# Reading a minibinder's interface with a DUF5615 protein

The starting design is a 64-residue minibinder that lays two helices against a bacterial DUF5615 domain-containing protein.

Target: MRFLADVNVPQLVITSLSSSGHDVLDLKSNNPKSTDKEIVQLARVKKRVIITLDKDFISLTQYPKHQVPTIVIRLKKQNPRNIGAHLEELLKNQKAETLEKSLTIIFEDVADSYPFKLAG

Starting design: QTKAEEKRDRIRRSREFLARMLRRIRRAYRAAVGEGSPVRIQNALDELDFALEFARDFHRRANQ

Predicted starting complex, target first:
Amino acid sequence: MRFLADVNVPQLVITSLSSSGHDVLDLKSNNPKSTDKEIVQLARVKKRVIITLDKDFISLTQYPKHQVPTIVIRLKKQNPRNIGAHLEELLKNQKAETLEKSLTIIFEDVADSYPFKLAG
Amino acid sequence: QTKAEEKRDRIRRSREFLARMLRRIRRAYRAAVGEGSPVRIQNALDELDFALEFARDFHRRANQ
Repeated sequence: MRFLADVNVPQLVITSLSSSGHDVLDLKSNNPKSTDKEIVQLARVKKRVIITLDKDFISLTQYPKHQVPTIVIRLKKQNPRNIGAHLEELLKNQKAETLEKSLTIIFEDVADSYPFKLAG
Repeated sequence: QTKAEEKRDRIRRSREFLARMLRRIRRAYRAAVGEGSPVRIQNALDELDFALEFARDFHRRANQ
């Protein structure tokens, strides 16, 4: 899958995703001062799924013009190994097609995916 | 799409998101209670705290 990692995503997590064959754009190395709206815009243009620890993306992606596939990490233990393990589990258990159409929130016990396209 | 249409869409999407999240938390809480798992009960309560935070922020923004 193609990801865009927000500046708060640990390097170990980015390295693990890349080692698993994913294409990760690391904002820490490329665009470290981007605003949340600029991050959304970049991810839309680059056709990437956002990974972030910033809960503000949940509210932001409710705006149709800021809609982009996003994975928001809401773990209590935010160490890199715990984040990496939960992401790995998500990617094993969910289809890429679902993640690429959804807001996904990773909690300690569950990962919830909320498709953006709802019956209108 | 006008600003008024965008606001209505945002409010509708936020309500649907919150409703779905609350339903999932309710199921998780019931399962945790039925299992008798203190850790899973606490995790479901933490998810509920998150949902309350989202709901309060959503209603504050909706009044702007």

On the binder's first helix, Phe17 sits among target Ile58, Leu103, Ile105 and Tyr114. On the second, Phe50 rests against target Lys55, Ile58, Arg74 and Phe107. Salt bridges flank these largely hydrophobic contacts.

All structures and effects on binding described here are computed, not measured. Each variant is compared with its parent, the best design so far, and its mutations carry forward only if it ranks higher.

## The charged flanks and the Tyr63 loop

Binder Asp46 forms a salt bridge with target Lys76, while Met21 grazes target Tyr114 and Phe54 touches target Ile58. Does Met21→Arg/Asp46→Met/Phe54→His strengthen the binder's hold?

Prediction: No, binding gets weaker. The variant cannot be placed reliably. Losing a charge pair and making two hydrophobic positions polar could each contribute.

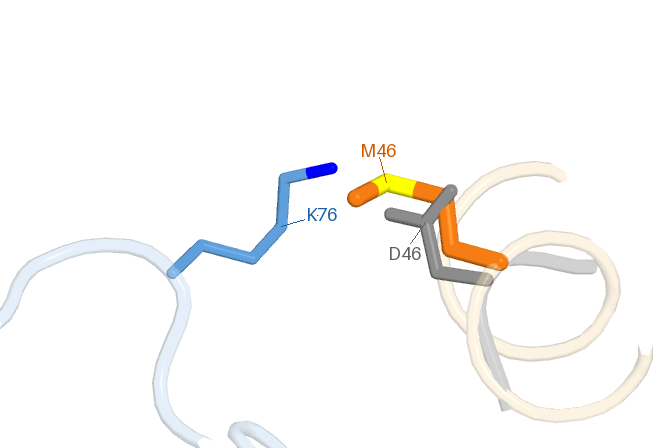
Asp46→Met near target Lys76, overlaid on the parent's pose, with the old side chain gray, the new one orange and the target blue. Only one of the repeated predictions is pictured each time, with dashes for its possible hydrogen bonds; the text goes by what most predictions agree on, which may be fewer bonds.

Binder Arg10 touches target Gln62 and hydrogen-bonds to Tyr63; Glu6 skims target Pro64 and Lys65, and Asp57 skims target Ser59. Does Glu6→Trp/Arg10→Tyr/Asp57→His reduce the hold?

Prediction: No, the hold is about the same. Tyr10 keeps both neighbors without the hydrogen bond, and Trp6 and His57 remain peripheral. Binder Arg13 and Phe17 gain contact with target Gln62, perhaps compensating.

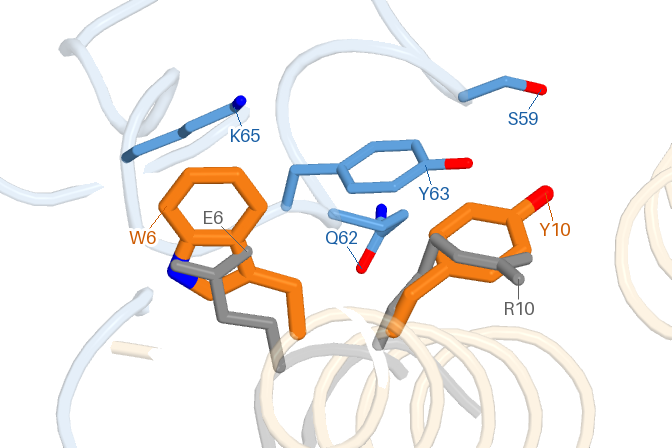
Arg10→Tyr and Glu6→Trp with target Ser59, Gln62, Tyr63 and Lys65.

Binder Arg24 forms a salt bridge with target Asp112. How does Arg24→Phe change binding?

Prediction: It erodes binding. No dependable pose emerges, but the likely cost is leaving the aspartate without its positive partner.

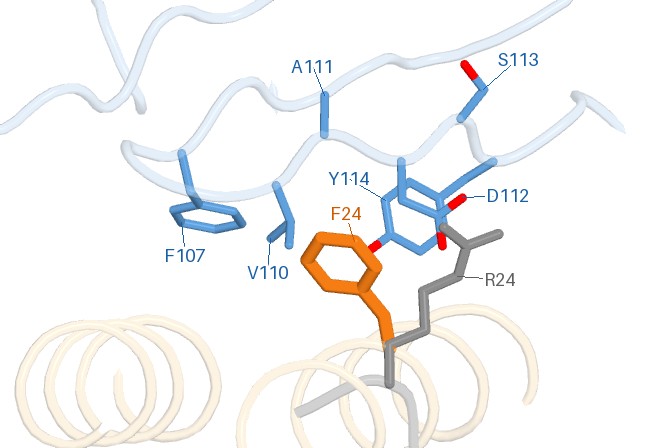
Arg24→Phe with target Phe107, Asp112 and Tyr114.

Would Arg10→Thr, shortening the side chain that meets target Gln62 and Tyr63, hurt the grip?

Prediction: No, binding should hold steady. The pose is uncertain, though the outcome suggests that arginine adds little here.

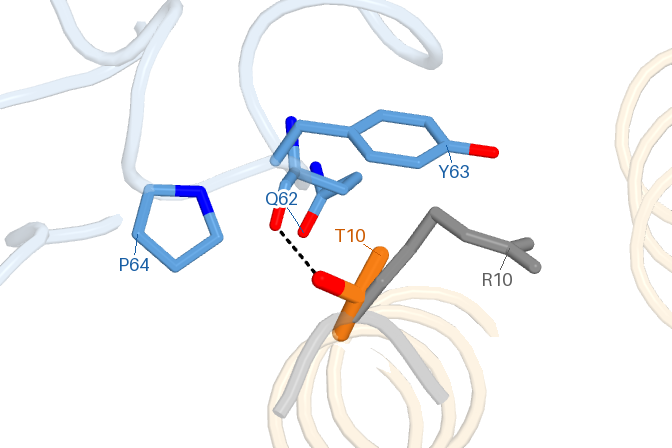
Arg10→Thr with target Gln62, Tyr63 and Pro64.

Binder Arg20 meets the target's Ser113 backbone and Tyr114. Arg24 pairs with target Asp112, and binder Glu47 lies near that aspartate, against target Phe107. Does Arg20→Met/Arg24→His/Glu47→Trp give better affinity than the parent has?

Prediction: No, poorer affinity. With no trustworthy pose the cause is unclear, although losing Arg24 is again a suspect.

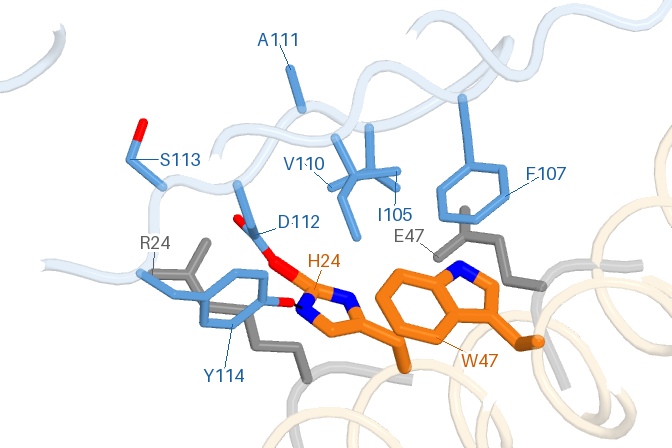
Arg24→His and Glu47→Trp with target Phe107, Asp112 and Tyr114.

Is Glu47→Arg, at that same spot beside target Phe107 and Asp112, a mutation you would regret ordering?

Prediction: No, it improves binding greatly, and this variant becomes the parent. Arg47 touches target Phe107 and Val110 and forms a salt bridge with Asp112, probably turning repulsion into attraction. Binder Arg24 also gains contact with the target's Ser113 backbone and Tyr114.

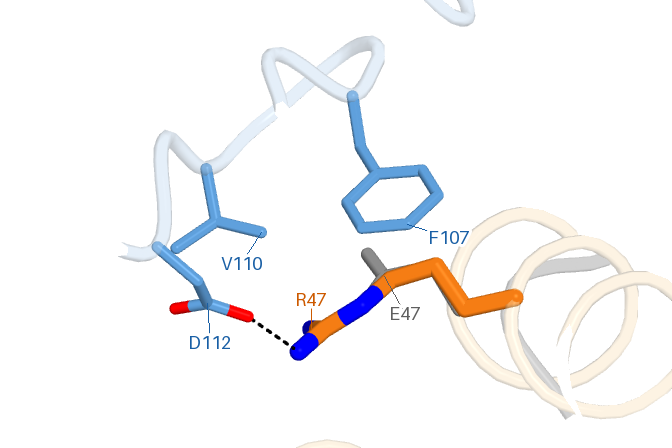
Glu47→Arg with target Phe107, Val110 and Asp112.

Binder Asp9 brushes target Pro64, Arg24 holds the target's Asp112 strand, and Phe50 lies against target Ile58, Phe107 and their neighbors. Does Asp9→Asn/Arg24→Leu/Phe50→Leu strengthen binding?

Prediction: No, binding gets far weaker. The variant's placement is unresolved. Removing Arg24's charge is a plausible cause, but the mutations are not separated here.

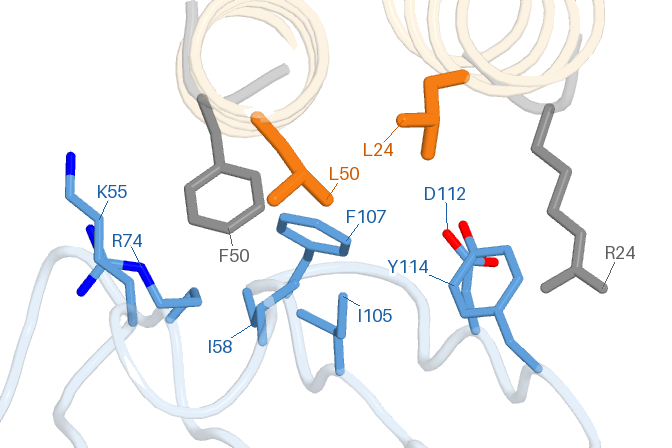
Phe50→Leu and Arg24→Leu with target Ile58, Phe107, Asp112 and Tyr114.

In this parent, binder Arg10 leans on target Tyr63 and hydrogen-bonds to it. Does Arg10→Phe reduce the hold?

Prediction: No, the hold becomes much firmer, and Phe10 is carried forward. Its ring lies against target Gln62 and Tyr63, which may suit a flat, uncharged partner. Binder Glu6, Asp9 and Arg13 now engage target Lys65, Pro64 and Gln67, respectively. The earlier tyrosine variant shows no such gain, but has other mutations and a different parent.

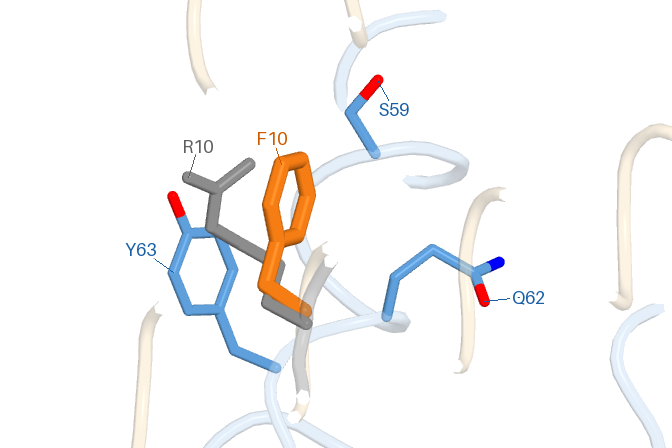
Arg10→Phe with target Ser59, Gln62 and Tyr63.

How does Phe10→Ile, exchanging that ring beside target Gln62 and Tyr63 for a branched chain, change binding?

Prediction: It erodes binding. Ile10 keeps both neighbors, but the contacts just gained by binder Glu6, Asp9 and Arg13 disappear. Shape seems to matter as well as hydrophobicity.

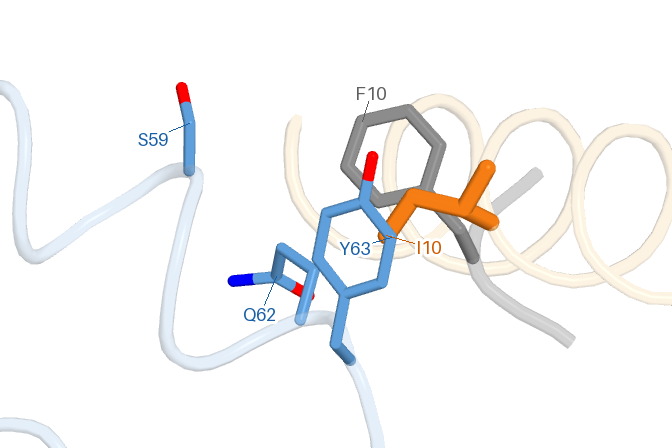
Phe10→Ile with target Ser59, Gln62 and Tyr63.

Binder Arg47 reaches target Phe107, Val110 and Asp112. Would Arg47→Asn hurt the grip?

Prediction: Yes, it would weaken binding sharply. Asn47 retains only target Phe107, suggesting that arginine's reach and positive charge matter beyond simply removing an acid.

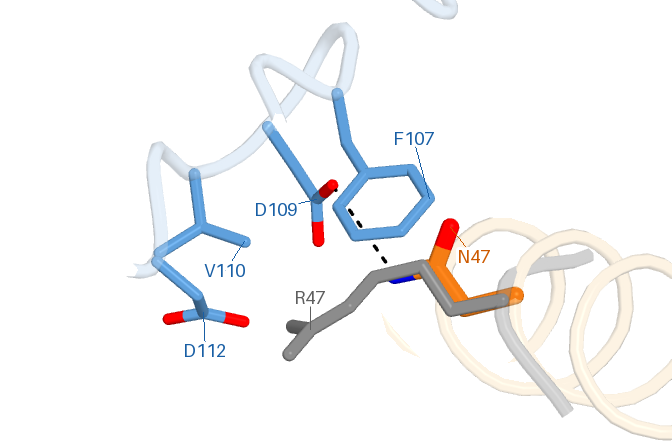
Arg47→Asn with target Phe107, Val110 and Asp112.

## The central patch and its neighboring loops

Binder Arg13 contacts target Gln62, Pro64 and Gln67; Arg20 touches target Tyr114; and Asn43 hydrogen-bonds to target Lys76 and Asp109. Does Arg13→Asn/Arg20→Asp/Asn43→Phe give better affinity than the parent has?

Prediction: Yes, better affinity, making this the new parent. Asn13 hydrogen-bonds to the target's Gln62 backbone, Asp20 stays against target Tyr114, and Phe43 meets target Glu108 and Asp109. Binder Glu16 gains a salt bridge with target Lys117. The new polar links may help, though no single mutation can take the credit.

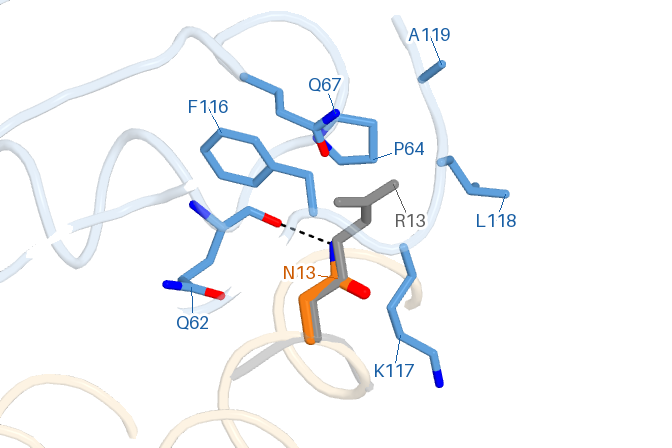
Arg13→Asn with target Gln62, Pro64, Gln67 and Lys117.

Binder Phe10 now touches target Ser59, Gln62 and Tyr63; Phe43 meets target Glu108 and Asp109; and Arg61 rests on target Ser59. Would you regret ordering Phe10→Tyr/Phe43→Asn/Arg61→Asn?

Prediction: Not really; binding is essentially unchanged. Tyr10 keeps target Gln62 and Tyr63, Asn43 recovers its hydrogen bonds, and Asn61 makes no lasting contact. Either each change is tolerated or their effects cancel.

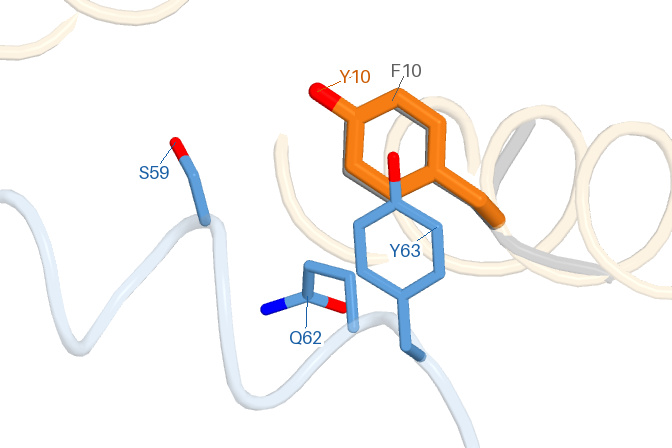
Phe10→Tyr with target Ser59, Gln62 and Tyr63.

Binder Phe43 still lies by target Glu108 and Asp109. Binder Phe50 and Phe54 share target Ile58, with Phe50 also reaching target Lys55, Arg74 and Phe107. Does Phe43→Asn/Phe50→Leu/Phe54→Leu strengthen the hold?

Prediction: Yes, it strengthens binding, and all three mutations are kept. Asn43 hydrogen-bonds to target Asp109, Leu50 retains target Lys55 and Phe107, and Leu54 retains target Ile58. Binder Ser14 and Phe58 newly reach target Gln62, and Phe58 also meets target Ser59. Smaller side chains may let the helices settle differently.

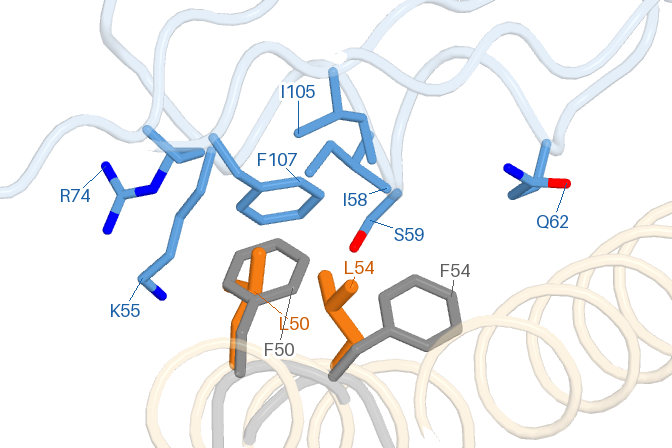
Phe50→Leu and Phe54→Leu with target Lys55, Ile58 and Phe107.

Binder Asn13 bonds to the target's Gln62 backbone, Asn43 to target Asp109, and Arg47 pairs with target Asp112. Does Asn13→Val/Asn43→Gln/Arg47→Leu reduce the hold?

Prediction: Yes, the hold is reduced. Gln43 preserves its hydrogen bond, but Val13 does not, and Leu47 touches only target Phe107. The missing bridge to Asp112 probably contributes, as with Arg47→Asn.

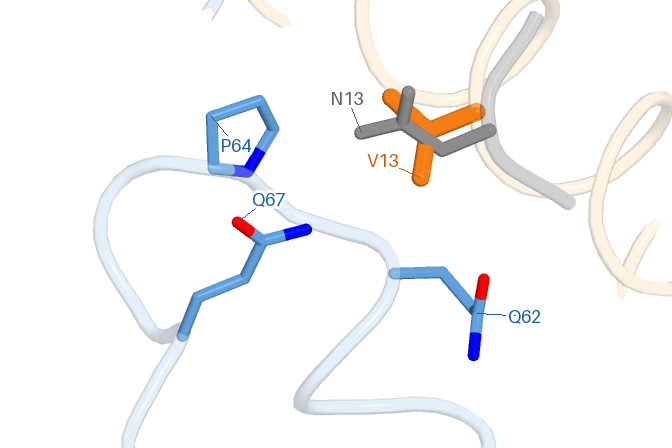
Asn13→Val with target Gln62, Pro64 and Gln67.

## Around target Lys55 and Tyr114

Binder Glu53 forms a salt bridge with target Lys55. How does Glu53→Gln change binding?

Prediction: It leaves binding about as is. Gln53 only grazes the lysine, so this bridge appears dispensable, perhaps because water competes for both charges.

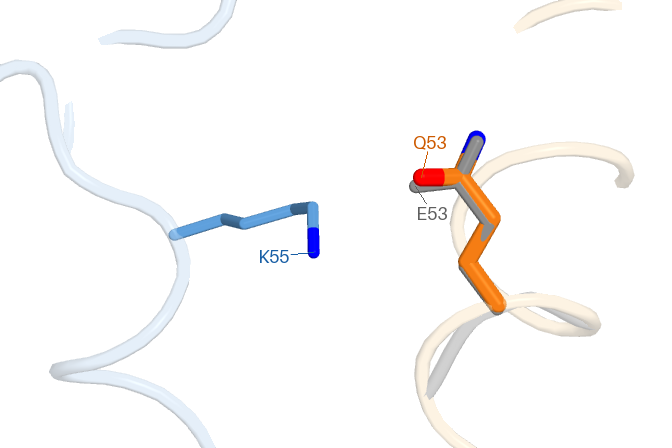
Glu53→Gln with target Lys55.

Binder Asp20 lies against target Tyr114. Would Asp20→Glu hurt the grip?

Prediction: No, binding should hold steady. Glu20 keeps the same charge and neighbor, and its extra length seems tolerated, although binder Arg24 loses some packing against target Asp112.

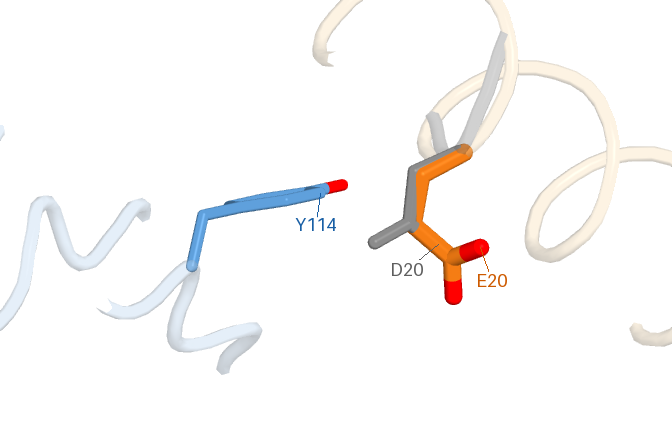
Asp20→Glu with target Tyr114.

Binder Phe10 contacts target Gln62 and Tyr63, Met21 touches target Tyr114, and Phe58 meets target Ser59 and Gln62. Does Phe10→Asn/Met21→Tyr/Phe58→Met give better affinity than the parent has?

Prediction: No, poorer affinity. Tyr21 adds target Ile105 and Phe107, but Asn10 and Met58 both lose target Gln62, and binder Glu6 and Asp9 lose their packing against the loop. Giving up two rings probably outweighs gaining one.

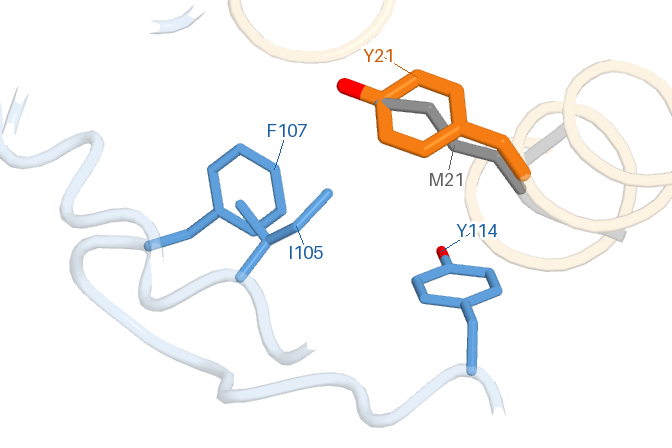
Met21→Tyr with target Ile105, Phe107 and Tyr114.

Binder Asp9 touches target Pro64, Leu50 meets target Lys55 and Phe107, and Arg61 lies along target Ser59 and Tyr63. Is Asp9→Glu/Leu50→Phe/Arg61→Glu an order you would regret?

Prediction: Not really; binding stays roughly level. Glu9 keeps its neighbor, Phe50 adds target Ile58, Arg74 and Ile105, and Glu61 hydrogen-bonds to target Tyr63. Losses elsewhere, including binder Asp57's hydrogen bond to target Ser59, may offset these gains.

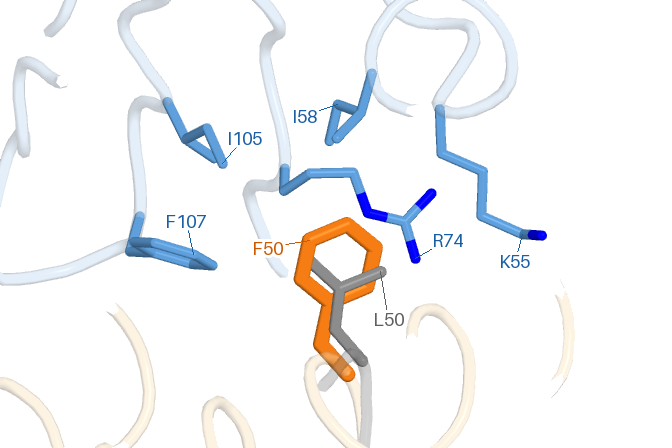
Leu50→Phe with target Lys55, Ile58, Arg74, Ile105 and Phe107.

## The whole interface

The best design overall is the Phe43→Asn/Phe50→Leu/Phe54→Leu variant, which has a confidently modelled interface and is predicted to bind far better than the start. Its net mutations are Arg10→Phe/Arg13→Asn/Arg20→Asp/Glu47→Arg/Phe50→Leu/Phe54→Leu.

Final design: QTKAEEKRDFIRNSREFLADMLRRIRRAYRAAVGEGSPVRIQNALDRLDLALELARDFHRRANQ

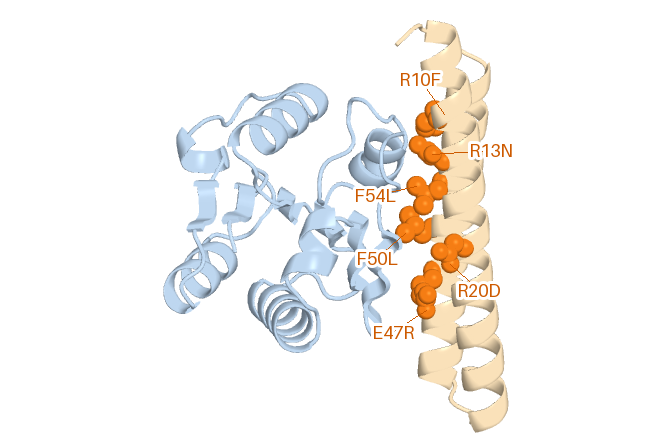
The final complex, with the target pale blue, the binder pale orange and side chains that differ from the start as orange spheres.

The predictions favor arginines at binder positions 24 and 47, both paired with target Asp112, and an aromatic ring at position 10 against target Gln62 and Tyr63. Phenylalanine has the clearest support there, while tyrosine appears tolerated.

Between these sites, the favored design covers the target's hydrophobic patch with Phe17, which is never varied, and Leu50 and Leu54. The leucines, like Asn13 and Asp20, are supported only in combination, and phenylalanine also fits at position 50. There is room for glutamate at binder position 20 and glutamine at 53.

The predictions argue against an acidic or shorter neutral side chain at 47, against replacing Arg24, and against giving up the ring at 10.